The target is a helix-turn-helix protein from Chitinophagaceae, possibly a single domain of it, and the binder is a 115-residue nanobody. Structures and outcomes alike come from computational prediction, so real binding may differ.

Target sequence: MARKAKQKVVIQTISDKEIDAIHLAIGKMLKERREALNATIDDFAYQVNISRSGLIRIEKGQDLTLRSLLKVVRGLGTTPEELFSAIPHKSSK

Starting nanobody: QVQLVESGGGLVQAGGSLRLSCAASGFTTTFIIFAWYRQAPGKEREWVAAITDLGGYIKYADSVKGRFTISRDNAKNTVYLQMNSLKPEDTAVYYCYVVYPNSYWGQGTQVTVSA

Structure prediction before any mutation:
């Protein structure tokens, strides 16, 4: 019986450019939803218990923690699952 | 393609009622917020009400609280605006607005409230 060859594991990576694009998409989606509720940055940040500057950074796609994301997503009446399923993914355009 | 079809506008006497509908199609997800806006002649478009996809979180402009009710039928992907105790100042073109993941506007439906 021939010796079985080891199967090599291919570990996929994600570029910084793709990570940045995802941050921008999330920020845009969260901002548009806040605006659809007619909620100001000040009022929304207070209501969901995050800093005003933290919300601004999230909406600009610059900075994001899981803790802050969970607070914002709940404040928008949705779930992390719904948010991530709405992120545009790669297509053969 | 996302498409929004508004209906239910018309002419009604002050104190009367109308129900607007906005049927939405072309969505592949449930991460959607619906809103109603209105624009009176010579005025800027103003936000009226919004409803989120989950939990039924609902918000109204102060000018319509207690008179208007927003609701949705998720099976039909349709949003309603029940407008009661209508006043002449409610006269406007009413627009459906949806966020998914981009923003889309309906073409509007005219509501006219006569004294």
């Amino acid at each position: 019986m021939a010796r079985k060859a080891k199967q090599k594991v291919v570990i996929q990576t994600i570029s910084d450019k793709e990570i940045d694009a995802i941050h921008l998409a999330i920020g845009k989606m969260l901002k548009e939803r806040r605006e659809a509720l007619n909620a100001t940055i000040d009022d929304f940040a207070y209501q969901v218990n995050i800093s005003r500057s933290g919300l601004i950074r999230i909406e600009k796609g610059q900075d994001l923690t899981l803790r802050s994301l969970l607070k914002v997503v709940r404040g928008l009446g949705t779930t992390p699952e719904e948010l991530f399923s709405a992120i545009p993914h790669k297509s053969s355009k | 393609q996302v498409q929004l079809v508004e209906s239910g506008g018309g002419l009604v006497q002050a104190g009367g009622s109308l129900r607007l509908s906005c049927a939405a199609s072309g969505f592949t997800t449930t991460f959607i917020i619906f809103a109603w806006y209105r624009q009176a002649p010579g005025k800027e478009r103003e936000w009226v009400a919004a409803i989120t996809d989950l939990g039924g979180y609902i918000k109204y402009a102060d000018s319509v609280k207690g008179r208007f009710t927003i609701s949705r039928d998720n099976a039909k992907n349709t949003v309603y605006l029940q407008m009661n105790s209508l006043k002449p100042e409610d006269t406007a073109v009413y627009y459906c607005y949806v966020v998914y993941p981009n923003s889309y506007w309906g073409q509007g439906t005219q509501v006219t409230v006569s004294a």

Numbering runs sequentially along each chain, not by an antibody scheme. The starting design sits against two helical stretches of the target and their adjoining loops. In CDR1, F31 lies among target M29, R33, T78, E82, L83 and A86, and I33 rests on target R33, A36 and L37. Binder W47, A50, Y57 and K59 gather around target L37, while D53 lies near target E82. In CDR3, V99 meets target E32 and R33, and N102 hydrogen-bonds to target K28.

## Mutant 1

F31V+T52S+Y57F+Y100L is expected to leave affinity about unchanged. The smaller V31 gives up the broad contacts of F31, while F57 still rests on target L37. Binder I32 and L54 newly meet target E82 and G77, respectively, perhaps compensating. The starting sequence remains the working design.

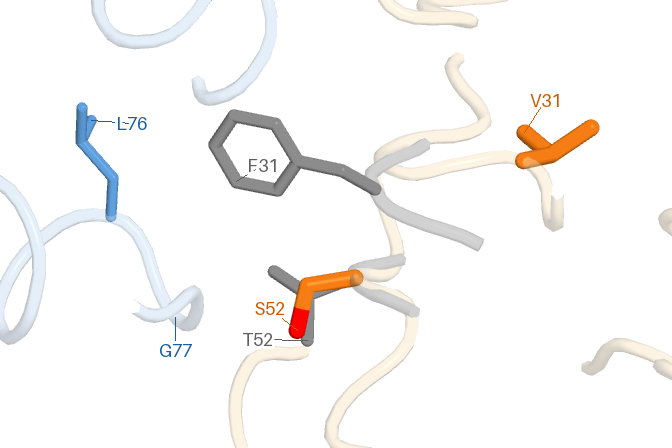
F31V and T52S near target L76 and G77, with the old binder overlaid on the new pose (old side chains gray, new orange, target blue). In every panel, a dashed line is a polar contact in that particular model; the text goes by what most predictions agree on, which may be fewer bonds.

## Mutant 2

T52I+V99Q+Y100N is expected to reduce affinity and is dropped. The mutant cannot be placed reliably, so its contacts offer no explanation. Polar glutamine may be a poor substitute for valine against the aliphatic stems of target E32 and R33.

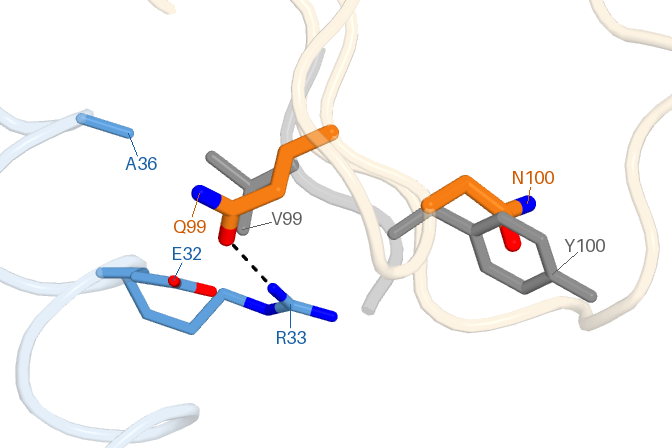
V99Q and Y100N with target E32, R33 and A36.

## Mutant 3

Y100D alone makes little difference to expected affinity and is not kept. This CDR3 tyrosine only grazes target R33, and aspartate finds no stable partner, suggesting that the ring contributes little.

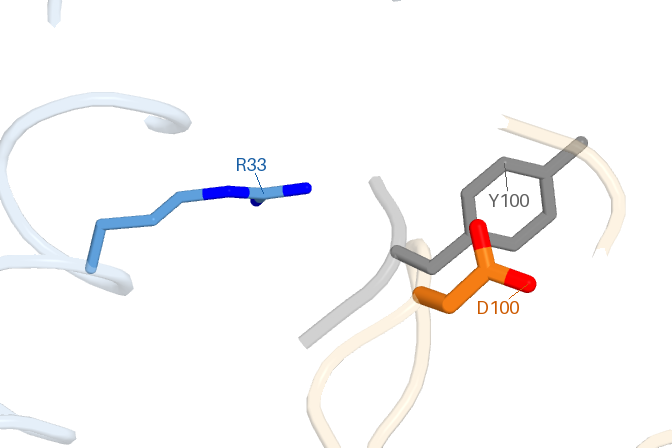
Y100D with target R33.

## Mutant 4

D53I+L54P+Y100D+P101W is expected to enhance affinity and becomes the working design. Where P101 skimmed the surface, W101 lies against target A25, M29 and P88 and forms a backbone hydrogen bond with target K28. I53 removes a negative charge near target E82, P54 settles against that glutamate, and D100 gains a backbone hydrogen bond with target R33. Added hydrophobic burial and reduced repulsion plausibly outweigh some lost F31 contacts, though neither is tested separately.

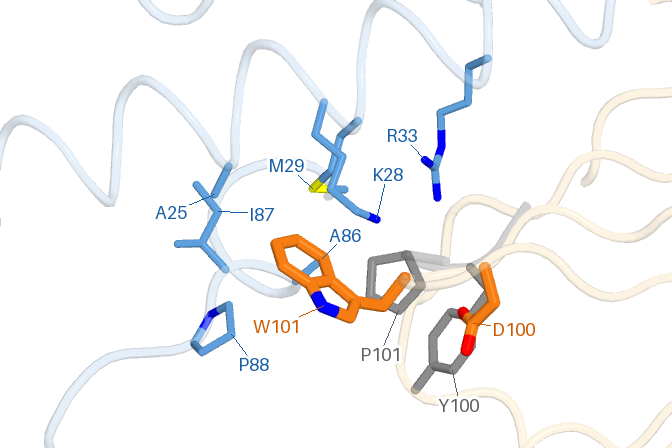
P101W and Y100D with target A25, K28, M29, R33 and P88.

## Mutant 5

S103N is also expected to enhance affinity, and is carried forward. Both serine and asparagine only brush target E32 from CDR3, so the contacts do not account for the gain.

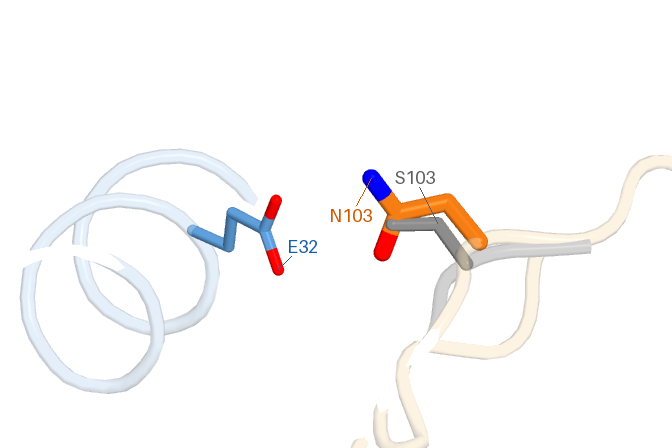
S103N with target E32.

## Mutant 6

With T30R+G55I, expected affinity rises, and both mutations join the working design. R30 reaches further than threonine, forming a salt bridge with target E82 and a hydrogen bond to target S85. I55 covers the target loop at G77, whose backbone now hydrogen-bonds to binder T52. Either charge pairing or better loop coverage could be responsible.

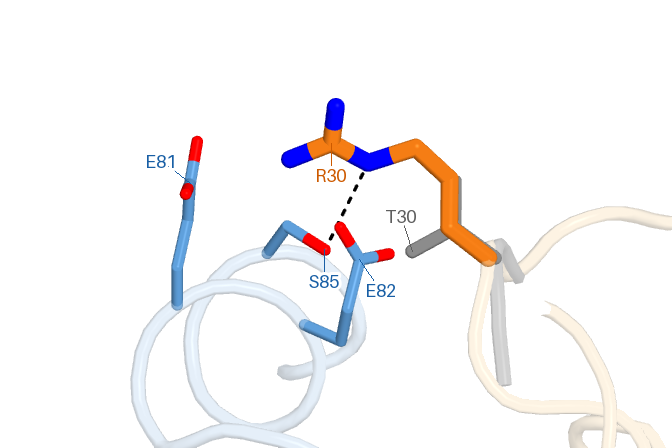
T30R with target E81, E82 and S85.

## Mutant 7

T29M+V99M+D100W is expected to reduce affinity sharply and is discarded. Binder position 29 loses target A86, although M99 adds contact with target E32 and W100 preserves the backbone bond to target R33. Neighbouring W101 loses its contact with target A25 and its bond to target K28, suggesting that added bulk unsettles CDR3.

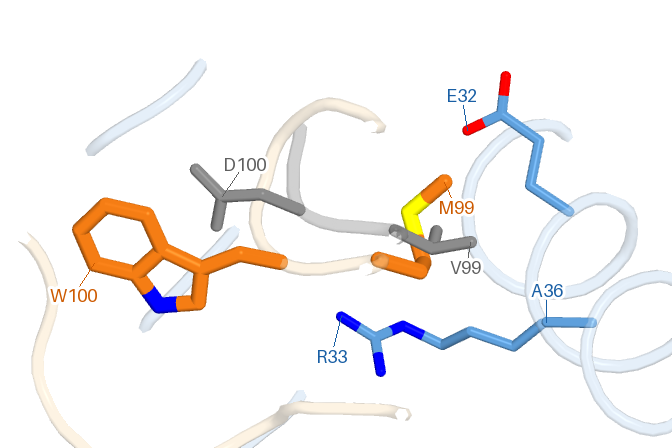
V99M and D100W with target E32, R33 and A36.

## Mutant 8

F31Y+I33S brings a large drop in expected affinity and is not kept. No dependable binding geometry emerges. The added hydroxyl may fit poorly near target L76 and L83, or serine may be too small and polar to cover target A36 and L37.

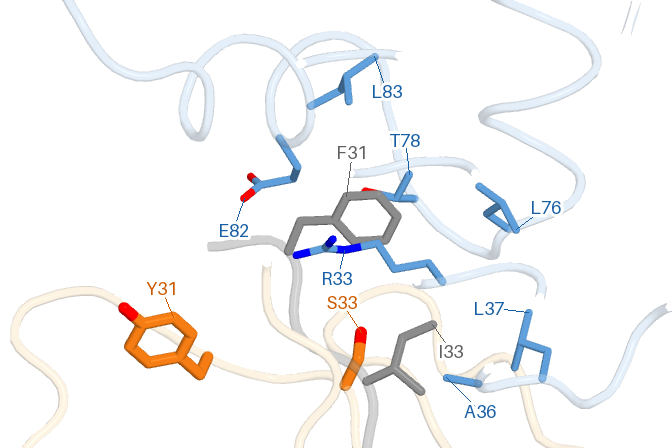
F31Y and I33S overlaid on the earlier pose, with target R33, A36, L37, L76 and L83.

## Mutant 9

Y57D alone is expected to reduce affinity greatly and is dropped. The CDR2 tyrosine lies across target L37 and G77, whereas aspartate makes no lasting contact. Binder T52 also loses its bond to target G77, and F31 leaves target L76 and L83. A short, charged side chain appears ill-suited to this uncharged surface.

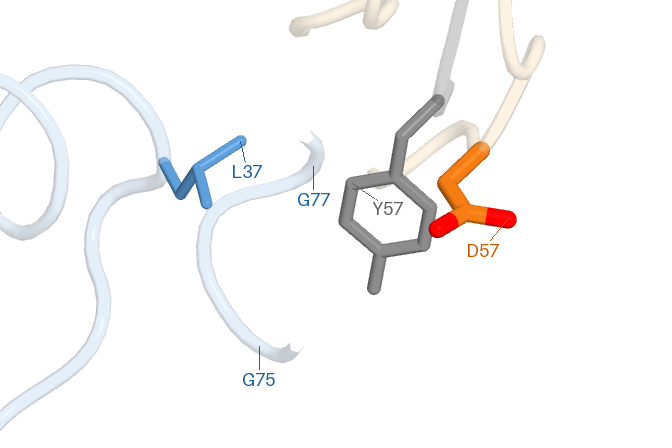
Y57D with target L37, G75 and G77.

## Mutant 10

For R30Y+T52Q, expected affinity falls steeply, so the working design stands. Y30 still meets target E82 but cannot form a salt bridge. The longer Q52 rests on target L37 instead of bonding to target G77, and binder P54 and I55 lose contacts too. This suggests that CDR2 no longer seats closely.

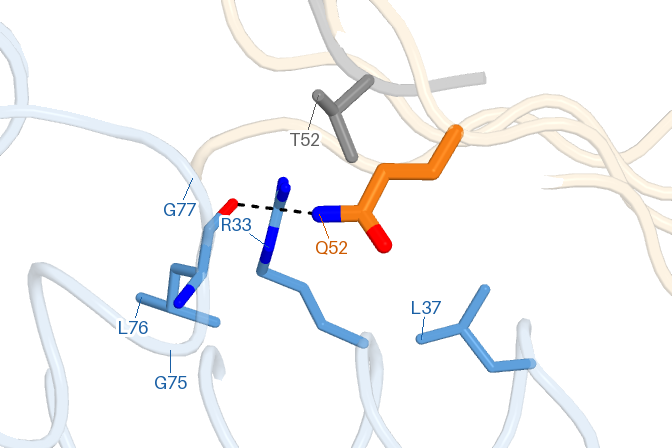
T52Q with target L37, L76 and G77.

## Mutant 11

T29V+R30V+K59W+D100Q is expected to reduce affinity substantially and is discarded. Its placement is too uncertain to reveal a cause. Chemically, V30 cannot pair with target E82, and W59 lacks the flexible amine that lysine can offer the backbone of target L37 and N38.

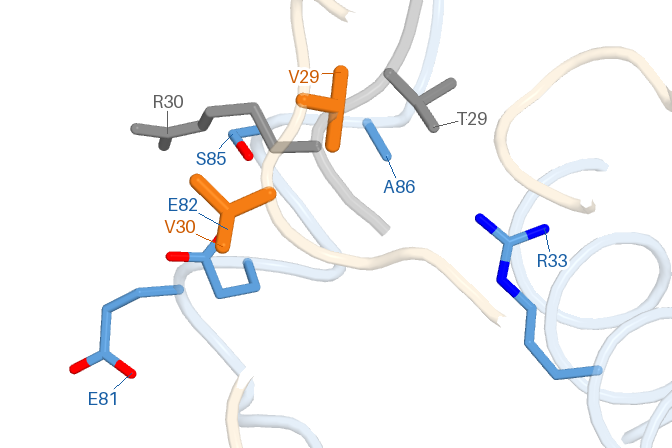
R30V and T29V with target E81, E82, S85 and A86.

## Mutant 12

R30K+F31L+I33L+V99S is expected to reduce affinity and is not adopted. K30 preserves the salt bridge with target E82, and L33 keeps the partners of isoleucine. However, L31 and S99 both lose hold of target R33 and the nanobody shifts, so conservative-looking replacements need not preserve the fit.

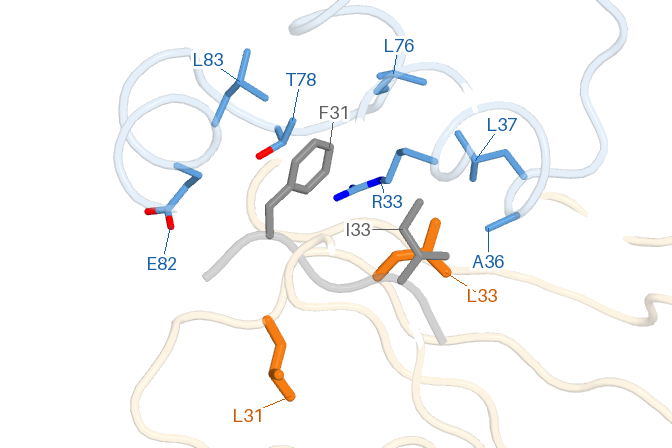
I33L and F31L with target R33, A36, L37, L76 and L83.

## Mutant 13

I33G+T52I+V99A lowers expected affinity markedly and is dropped. Glycine strips away the side chain covering target R33, A36 and L37, and I52 lacks the hydroxyl that could bond to target G77. Although I52 and A99 both reach target L37, the nanobody sits differently, perhaps because the original fit is lost.

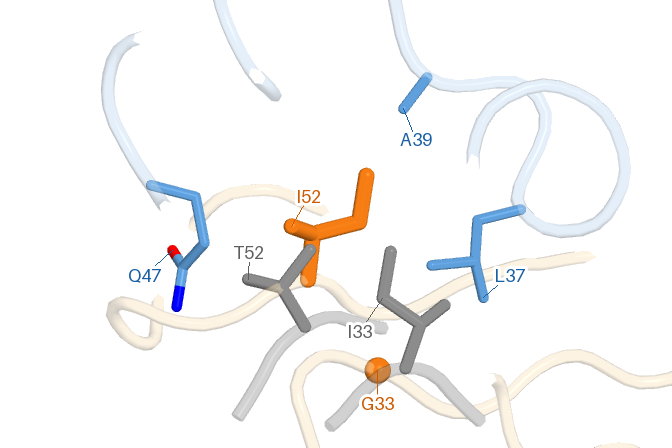
T52I and I33G with target L37, A39 and Q47, the old binder overlaid on the new pose.

## Mutant 14

I33V is expected to enhance affinity and enters the working design. Valine stays on target R33 and A36 while releasing L37. Binder T52 and P54 gain contact with target L76 and T78, respectively, and I55 forms a backbone-to-backbone hydrogen bond with target G77. Trimming one methylene may let CDR2 approach more closely.

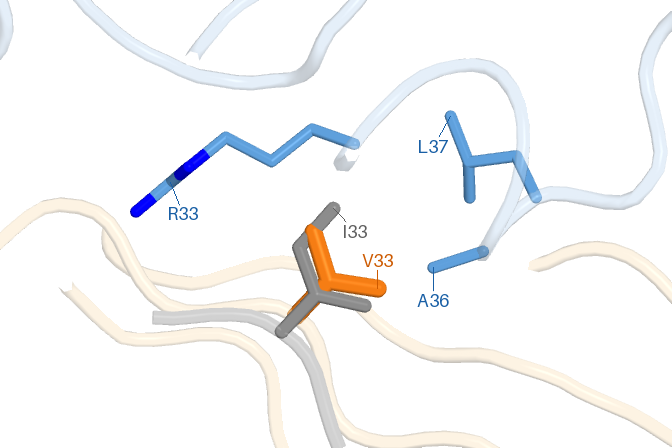
I33V with target R33, A36 and L37.

## Mutant 15

T29Y is expected to reduce affinity considerably and is not kept. The ring retains target A86 and adds P88, but binder R30 loses a salt bridge with target E81 and its packing on E82, while F31 leaves target L83. Bulk here seems to displace the rest of CDR1.

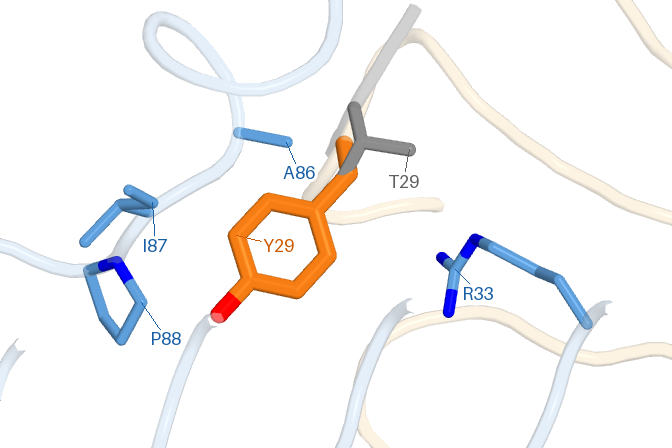
T29Y with target A86, I87 and P88.

## Mutant 16

T29S+F31S+I32Y is expected to enhance affinity and becomes the working design. S31 trades the broad hydrophobic contacts of phenylalanine for hydrogen bonds to target R33 and T78, keeping the backbone bond to R33. S29 releases target A86, and Y32 only grazes target R33. Binder Y57 moves off target L37 onto G75 and bonds to the backbone of target R74. The polar fit at position 31 is a plausible, though not isolated, cause.

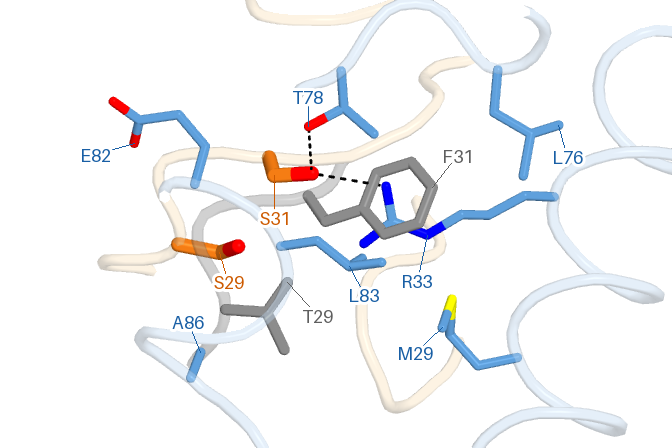
F31S and T29S with target M29, R33, T78, E82 and A86.

## Mutant 17

Expected affinity declines with I55K+Y57I+D100Y+N103S, which is discarded. K55 and Y100 preserve their backbone bonds, but K55 leaves target T78, I57 loses target R74 and G75, and S103 lacks the hydrogen bond that N103 now makes to target E32. Several modest losses may add up.

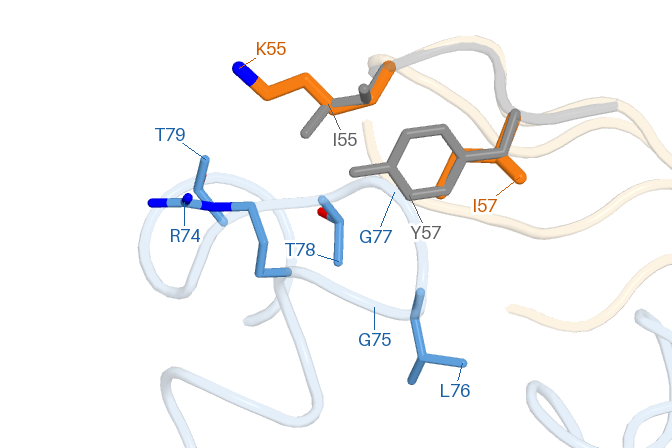
I55K and Y57I with target R74, G75, G77 and T78.

## Mutant 18

R30S+I53V+Y97F leaves expected affinity essentially level and is not adopted. S30 replaces the salt bridge to target E82 with a hydrogen bond, V53 remains peripheral, and F97 rests on target A36 as tyrosine did. The salt bridge therefore seems dispensable in this setting.

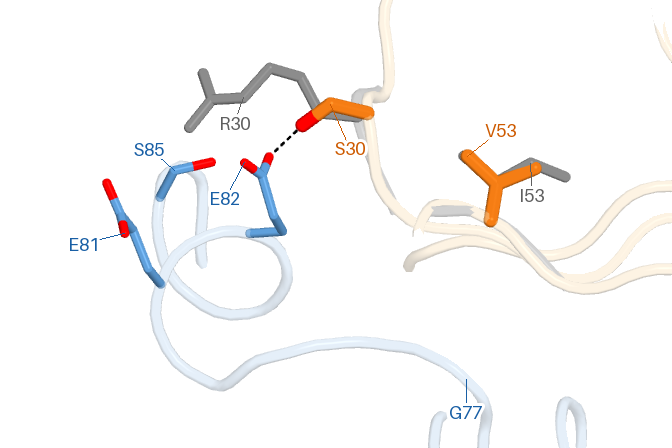
R30S and I53V with target G77, E81, E82 and S85.

## The resulting design

Mutant 16 is the best design overall, with a confidently modelled interface and expected affinity far above the start. It carries T29S+T30R+F31S+I32Y+I33V+D53I+L54P+G55I+Y100D+P101W+S103N.

Final nanobody: QVQLVESGGGLVQAGGSLRLSCAASGFTSRSYVFAWYRQAPGKEREWVAAITIPIGYIKYADSVKGRFTISRDNAKNTVYLQMNSLKPEDTAVYYCYVVDWNNYWGQGTQVTVSA

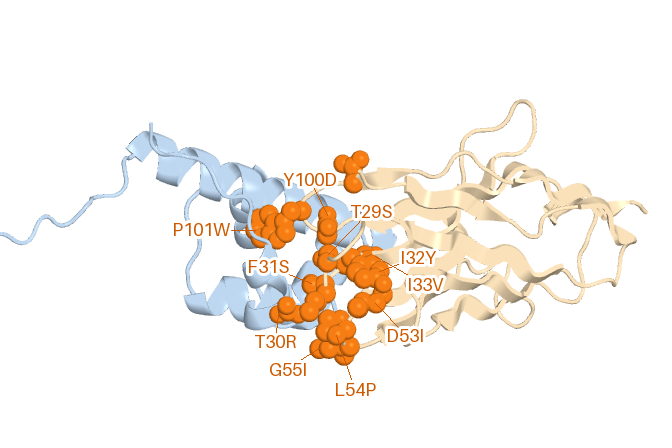
The final complex, with the target pale blue, the binder pale orange and side chains that differ from the start as orange spheres.

The predictions favor a large aromatic at binder position 101, where tryptophan ultimately fills a hydrophobic patch including target A25, I26, M29, L83, F84 and I87. Compact valines at 33 and 99 flank target R33, and serine at 31 hydrogen-bonds to target R33 and T78. Target E82 suits a hydrogen-bond donor at 30, arginine or serine, and probably no nearby acid at 53. Asparagine at 103 is preferred beside target E32.

Along target R74 to T78, the favored arrangement is a small hydroxyl-bearing residue at 52, nonpolar residues at 54 and 55, and an aromatic at 57. Binder W47, A50 and K59 stay in place around target L37.

The clearest changes to avoid are tyrosine at 29 and aspartate at 57, each expected to reduce affinity greatly on its own. Larger residues at 52, serine or glycine at 33, and replacements for V99 also fare poorly in the predictions, although only in combination with other mutations.